Side-chain choices for a minibinder against a HicB family protein

The chemical problem at this site is to cover a mixed surface of helix, strands and loops, where carboxylates lie among nonpolar side chains and glycines. Displacing water from nonpolar groups generally helps association, while taking it from charged groups has a cost. The target is a putative bacterial RNase H-like HicB family nuclease, possibly just one domain of it, and the binder is an 83-residue helical minibinder. All structures and changes in binding described here are computed, not measured.

Target sequence: MRKHKFKVILEQDENDGGYTVTVPALPGCITEGDTIQEALENAQEAIRGYLEALQIQGRPLPEKDIQLFYGEVEVSL

Starting binder: SRELKRALRPLRKIRRAARLIREGKLEPTEEVHQEARRLLNQIIDVYENAPVKTIKLRQALSNGKLDFDLVKYRYEEWKKANQ

The two are predicted to dock like this:
């Protein structure tokens, strides 16, 4: 298996300063960490486990990376 | 959220066990399998009792089941090898 890069999204917890990590290319892959570095390390482990589980289940691995863009929209309440 | 944090902690423990098993640093015994099941049950309990079942909380549950199945798979292989 070739090495793959996966984009991750880190969201800082407003109350305790930790980070929740999700992986757009891997639906349902989620982890956390107390620092950005820990969150990224935990994400690496989460992704490896996710991919291993897909292989054991005979499910296809992601074909392509996901392109991500940041945007803002204004909404009246 | 408090519920998400309460689900992600046991999730990380299952995931760590799966990694240590993969690395040959933890033997996937019955005790390890039962501990992983207990941790999954904690995630299920958090999910079932949450007042709002957010997308991230559902993701934590789904991931917990996936990581548990990985530990279970290794336990079943270990069990066969040690008959």
């Amino acid at each position: 298996m070739r090495k793959h890069k996966f984009k991750v999204i880190l969201e800082q917890d407003e109350n305790d300063g930790g980070y929740t990590v999700t992986v757009p290319a891997l639906p349902g892959c989620i982890t956390e960490g107390d620092t950005i570095q820990e969150a990224l390390e935990n994400a690496q482990e989460a992704i490896r486990g996710y991919l291993e589980a897909l292989q054991i289940q005979g499910r296809p691995l992601p074909e392509k990376d996901i392109q991500l863009f940041y945007g803002e929209v204004e909404v009246s309440l | 959220s408090r519920e998400l944090k309460r689900a992600l902690r046991p999730l990380r423990k299952i995931r760590r066990a799966a990694r240590l098993i993969r690395e040959g640093k933890l033997e996937p015994t019955e005790e390890v399998h039962q501990e992983a099941r207990r941790l999954l049950n904690q995630i299920i309990d958090v999910y079932e009792n949450a007042p709002v079942k957010t997308i991230k909380l559902r993701q934590a549950l789904s991931n917990g089941k996936l990581d548990f199945d990985l530990v279970k798979y290794r336990y079943e292989e270990w069990k066969k090898a040690n008959q």

Each variant is made from the baseline, meaning the best design so far, and compared with it. The first baseline is the starting binder, which has no reliably predicted position on the target.

1. In the K5R+R15Y+E23N variant, the binder's predicted hold on the target is weaker. All three replacements lie in helix 1: one keeps a positive charge, one trades a positive charge for an aromatic ring, and one removes a negative charge. Neither design docks convincingly, so contacts cannot explain the loss. The baseline stays.

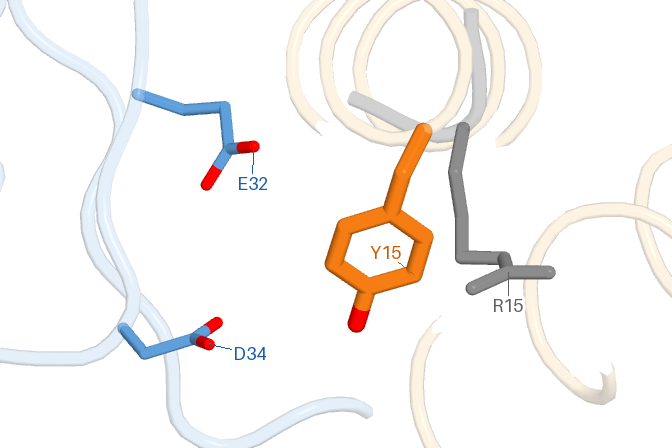
R15Y near target Glu32 and Asp34, with the previous binder laid onto the new pose and, as in all close-ups, the old side chain gray, the new one orange and target residues blue. The close-ups each come from a single predicted structure, whose polar contacts are dashed; a bond that most other predictions lack is treated as absent in the text.

2. Once R22M+Q59D+L70Q is introduced, the binder is predicted to be neither tighter nor weaker. Helix 1 loses a positive charge, while helix 3 gains an acid and swaps a leucine for an amide. The placement remains uncertain, so the tie says little about these positions, and nothing is carried forward.

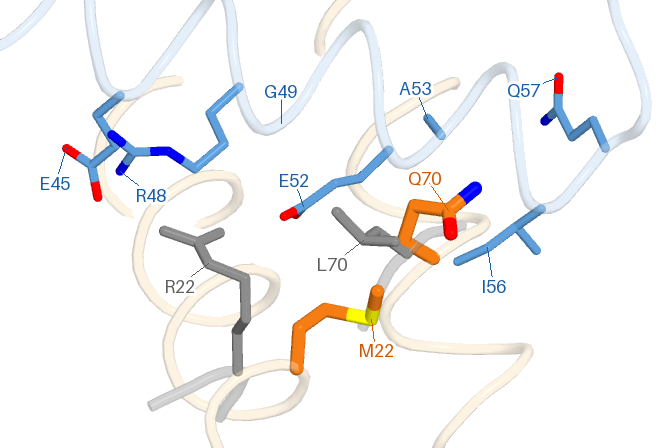
L70Q and R22M with target Glu45, Arg48, Glu52, Ala53 and Ile56.

3. After S1H+N63F, the computed affinity is about the same. Histidine goes at the binder's N terminus and a bulky phenylalanine into helix 3. With no dependable binding geometry, this is no evidence that a ring fits at position 63 in a formed interface. Neither replacement is kept.

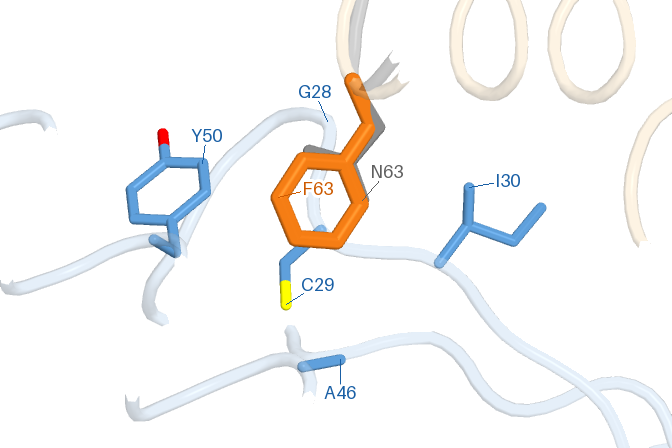
N63F with target Gly28, Cys29, Ile30, Ala46 and Tyr50.

4. The L8K+R15Y variant looks like a worse binder than the baseline in the prediction, and is dropped. Helix 1 takes a charge in place of a leucine and a ring in place of an arginine. Both losing variants so far contain R15Y, but it never appears alone, and there are no trustworthy contacts to settle the blame.

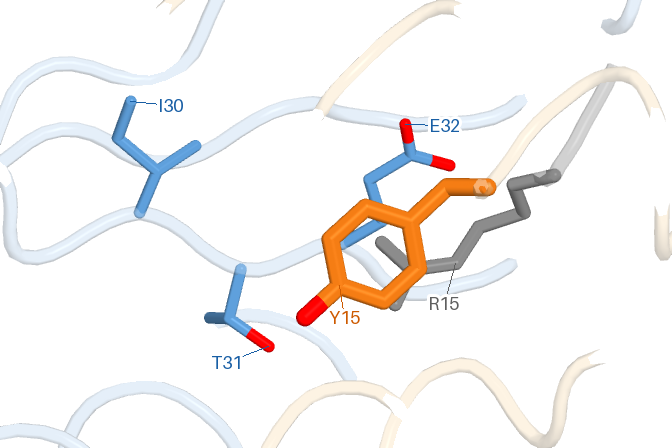
R15Y near target Ile30, Thr31 and Glu32, with the previous binder superimposed on the new pose.

5. For L70H+Y73W, the predicted outcome is a gain of affinity. The binder now has a defined placement, with helix 3 against the target's helix. Binder His70 rests on target Glu52, Ala53 and Ile56, and binder Trp73 also covers Ile56. Burying this partly nonpolar patch plausibly helps, although the two contributions cannot be separated. This variant becomes the baseline.

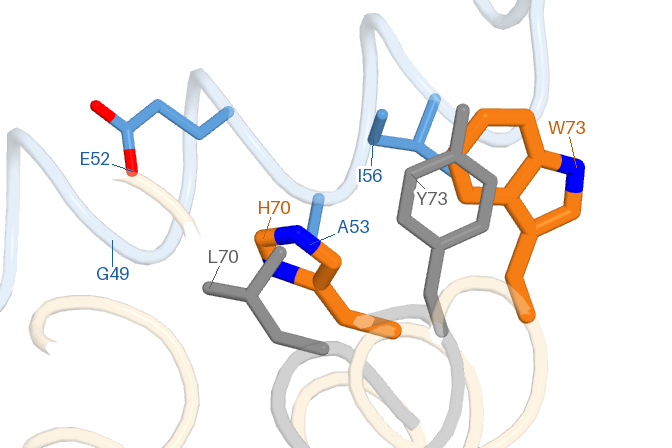
L70H+Y73W with target Gly49, Glu52, Ala53 and Ile56.

6. In the K5R+N63G variant, the modelled hold on the target is stronger. Binder Lys5 forms a salt bridge with target Asp16, and Arg5 reaches Glu32 as well. In helix 3, binder Asn63 lies against target Gly28 and hydrogen-bonds to the Ile30 backbone, whereas Gly63 only grazes Gly28. Binder Arg15 also loses its packing against target Glu45. Either better charge pairing or reduced crowding could outweigh the lost contacts. Both replacements are carried forward.

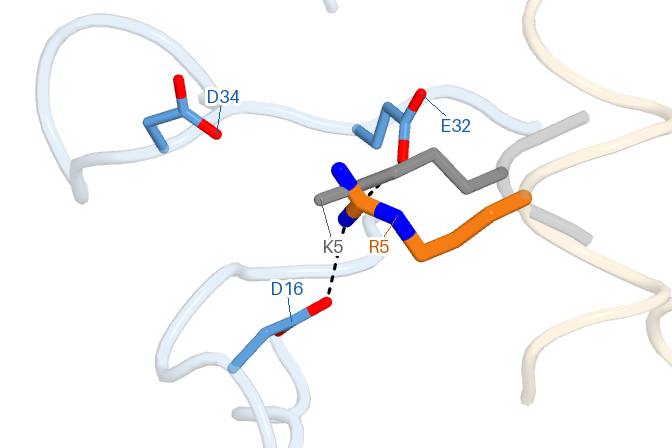
K5R with target Asp16, Glu32 and Asp34.

7. Once W73Y is introduced, the binder is expected to bind about as tightly as before. Either ring lies against target Ile56, and binder Ser1 picks up a backbone hydrogen bond with target Asp13. In this background, the larger indole seems to offer no clear advantage over tyrosine. The baseline keeps Trp73.

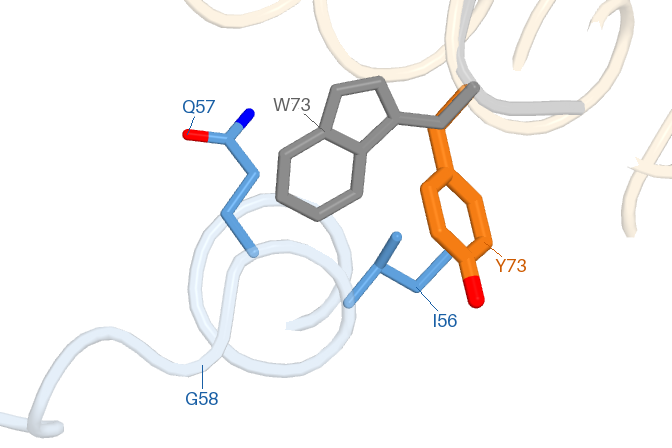
W73Y with target Ile56, Gln57 and Gly58.

8. After D67Y, the predicted affinity is far higher. Asp67, in binder helix 3, has no persistent partner, but Tyr67 lies over target Gly49 and Tyr50 and hydrogen-bonds to the backbone of Ala46. A glycine leaves a shallow hollow on a helix surface, which a large nonpolar group can fill. Removing a negative charge near an acidic target may help too. Meanwhile, binder Arg15 moves its hydrogen bond from the target's Ile30 backbone to Thr31. Tyr67 joins the baseline.

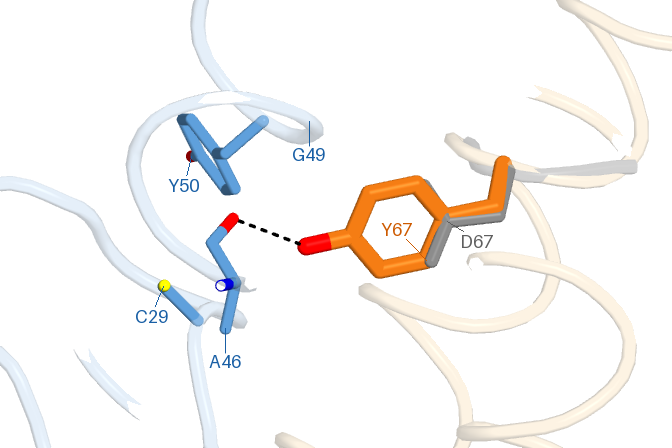
D67Y with target Cys29, Ala46, Gly49 and Tyr50.

9. The R5K+R15V+H70L variant is modelled as a better binder than the baseline. Binder Lys5 pairs with target Asp13 and Asp16, where Arg5 in the baseline pairs only with Asp16. Val15 gives up arginine's hydrogen bond to target Thr31 but touches Glu45 as well as Ala46. Leu70 retains histidine's contacts with target Ala53 and Ile56 and adds Glu52. Binder Arg12, Arg22 and Tyr67 gain packing against target Glu32, Arg48 and Ala46, respectively, while binder Leu4 eases off target Ile30. This suggests a closer overall fit, with no single replacement to credit. All three are kept.

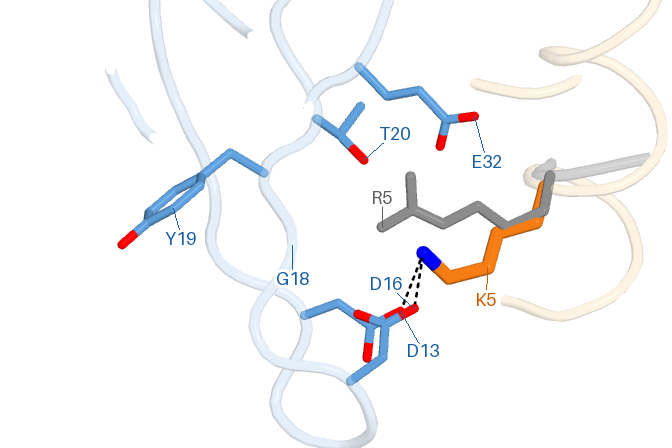
R5K with target Asp13, Asp16, Thr20 and Glu32.

10. For L70Y, the prediction is a large loss of affinity. Binder Tyr70 meets the same target residues as leucine (Glu52, Ala53 and Ile56) and even hydrogen-bonds to Glu52. However, binder Arg74 loses its salt bridge to that glutamate. The long phenol side chain may be displacing a more valuable partner, so a new hydrogen bond needs weighing against what it disrupts. Leu70 stays.

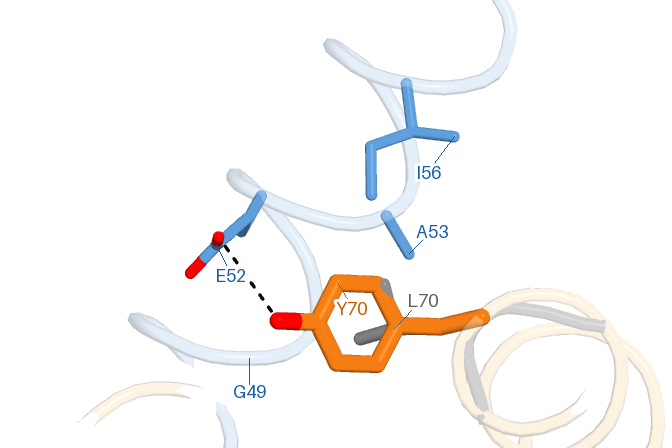
L70Y with target Gly49, Glu52, Ala53 and Ile56.

11. In the G63N variant, the predicted hold on the target is far weaker. Binder Asn63 brushes target Gly28, Cys29, Ile30 and Tyr50 without recovering its earlier hydrogen bond. Binder Tyr67 gains a hydrogen bond to the target's Tyr50 backbone, but binder Lys5 loses its salt bridge to target Asp13. This single replacement isolates the value of Gly63, which is retained. Its lack of a side chain probably lets helix 3 sit close to the target.

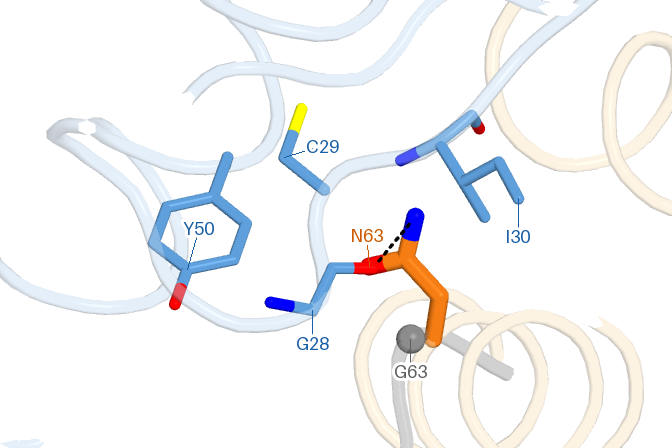
G63N with target Gly28, Cys29, Ile30 and Tyr50.

12. Once N41D+Y67I is introduced, computed binding is neither tighter nor weaker. Position 41, in binder helix 2, makes no lasting target contact in either form. Ile67 still covers target Gly49 but lacks tyrosine's backbone hydrogen bond and its packing against Ala46 and Tyr50. Unless Asp41 compensates indirectly, nonpolar cover of Gly49 seems to matter more than the hydroxyl. The baseline is unchanged.

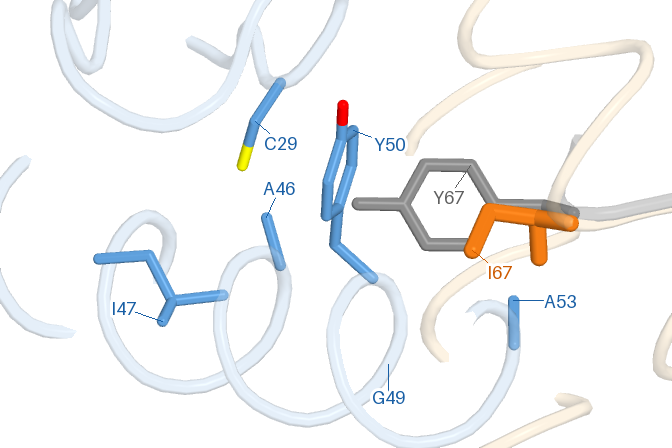
Y67I with target Cys29, Ala46, Gly49, Tyr50 and Ala53.

13. After L4E, the expected affinity is about the same. Leu4, early in binder helix 1, only skims target Thr20 and Ile30, and Glu4 finds no regular partner. Binder Gln59 gains contact with target Ile30. Position 4 appears peripheral enough to accept an acid, but the baseline keeps leucine.

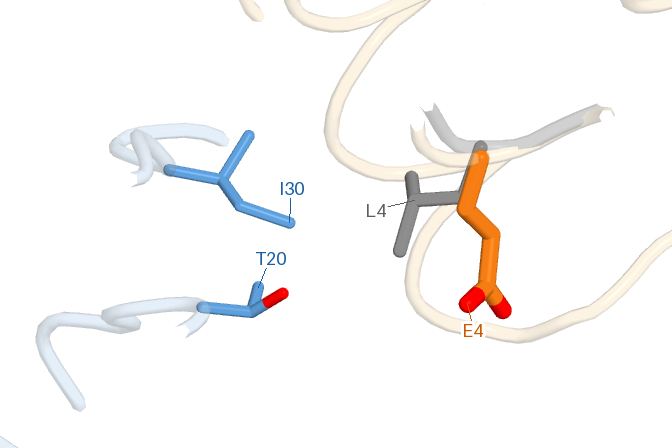
L4E with target Thr20 and Ile30.

14. The G63E variant looks like a far worse binder than the baseline in the prediction. Where binder Gly63 sits lightly against target Gly28, the glutamate version can no longer be placed reliably at all. There are no new contacts to interpret, but a long, charged side chain in a tight space would fit the crowding inferred for asparagine. Gly63 stays.

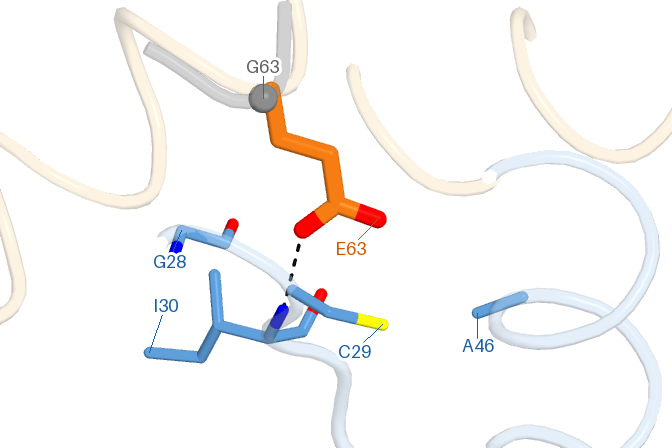
G63E with target Gly28, Cys29, Ile30 and Ala46.

15. For R12N+L66V, the predicted result is a loss of affinity. In helix 1, binder Arg12 lies along target Glu32 and forms a salt bridge with it, while the short, neutral Asn12 hardly reaches Thr31 and Glu32. In helix 3, binder Leu66 spans target Tyr50 and Ala53, while Val66 reaches only Tyr50. Either shortening could account for the loss, and neither is kept.

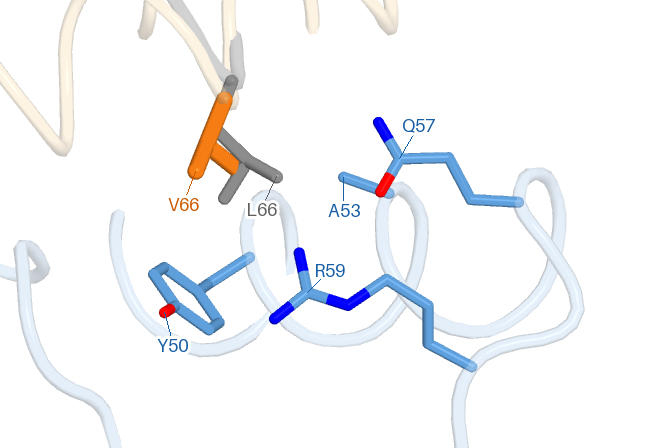
L66V with target Tyr50, Ala53, Gln57 and Arg59.

16. In the V15H+A60Y variant, the computed hold on the target is much weaker. In the baseline, binder Val15 nestles against target Glu45 and Ala46, and Ala60 of helix 3 just reaches target Ile30. With rings at both positions, the docking becomes uncertain. Crowding is a reasonable guess, but the contacts cannot say where. The variant is set aside.

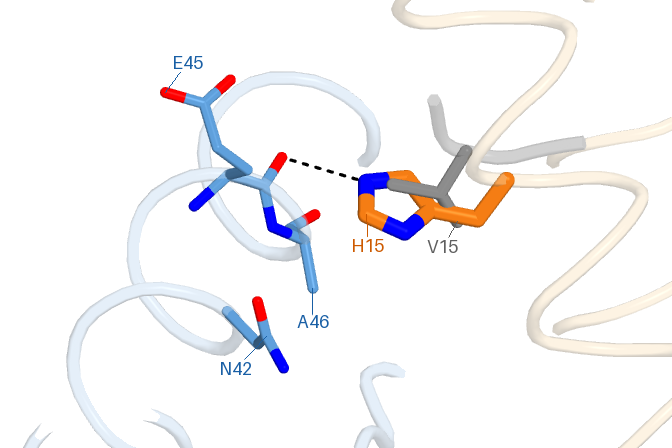
V15H with target Asn42, Glu45 and Ala46.

17. Once L4F+L8F is introduced, predicted binding becomes far weaker. Binder Phe4 makes fuller contact with target Thr20 and Ile30 than leucine does. However, binder position 8 shifts from target Ile30 and Glu32 to Thr31 and Glu32, and binder Arg12 loses its packing against Glu32. The rings may disturb how helix 1 sits on the target's strand, though their effects are not separated. Both leucines remain.

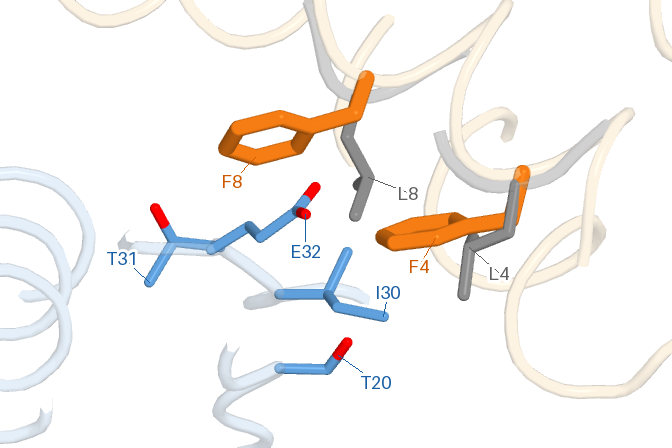
L8F and L4F with target Thr20, Ile30, Thr31 and Glu32.

18. After R12Q+L70N, the modelled affinity is lower. Binder Gln12 hydrogen-bonds to target Thr31 and the Glu32 backbone in place of arginine's salt bridge. Binder Asn70 hydrogen-bonds to target Glu52 and still touches Ala53, but no longer covers Ile56. The salt bridge from binder Lys5 to target Asp13 also goes. The new hydrogen bonds apparently do not repay the lost charge pairing and nonpolar contact, and the baseline stands.

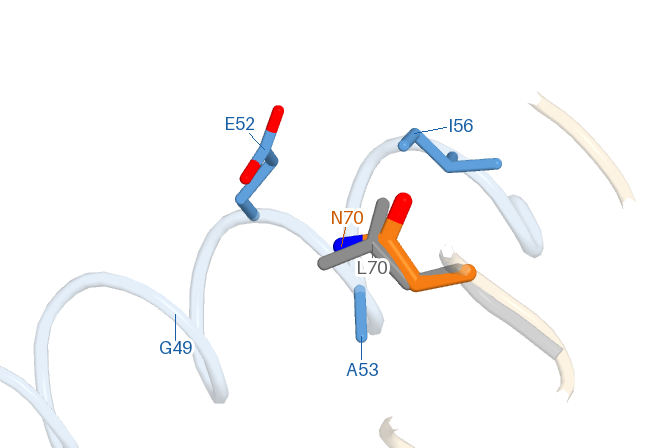
L70N with target Gly49, Glu52, Ala53 and Ile56.

The best design overall is variant 9, which differs from the start by R15V+N63G+D67Y+Y73W. It has a confidently modelled interface and is predicted to bind far better than the starting binder.

Final binder: SRELKRALRPLRKIVRAARLIREGKLEPTEEVHQEARRLLNQIIDVYENAPVKTIKLRQALSGGKLYFDLVKWRYEEWKKANQ

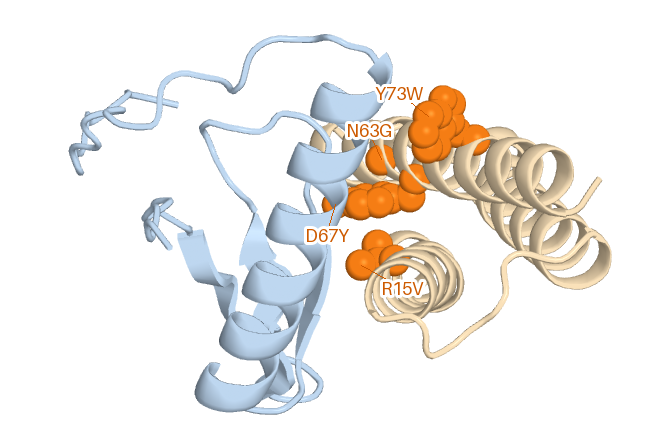
The whole final complex, with the target pale blue, the binder pale orange and the side chains that differ from the start as orange spheres.

Taken together, the predictions favor a nonpolar face on binder helices 1 and 3, bordered by positive charges. On helix 1, Leu8 and Leu11 cover target Ile30, and a compact Val15 meets target Glu45 and Ala46. On helix 3, the clearest preferences are glycine at 63, beside target Gly28, and a sizeable nonpolar group at 67, over target Gly49, where tyrosine serves and isoleucine appears to as well. Binder Leu66, Leu70 and either tryptophan or tyrosine at 73 extend that cover across target Tyr50, Ala53 and Ile56.

Around this face, the favored design uses long, basic side chains. Binder Lys5 pairs with target Asp13 and Asp16, Arg12 with Glu32, Arg19 with Glu45, Lys56 with Glu11, and both Arg22 and Arg74 with Glu52, although Arg22 also lies near the like charge of target Arg48. The worth of each bridge is not tested alone.

The predictions argue against asparagine or glutamate at binder position 63 and tyrosine at 70. From paired replacements, they also disfavor rings at 4 and 8 or at 15 and 60, and a neutral amide at 12 combined with a smaller residue at 66 or a polar one at 70. Where a side chain already fits, they favor preserving its packing and the neighboring salt bridges over adding bulk or hydrogen bonds.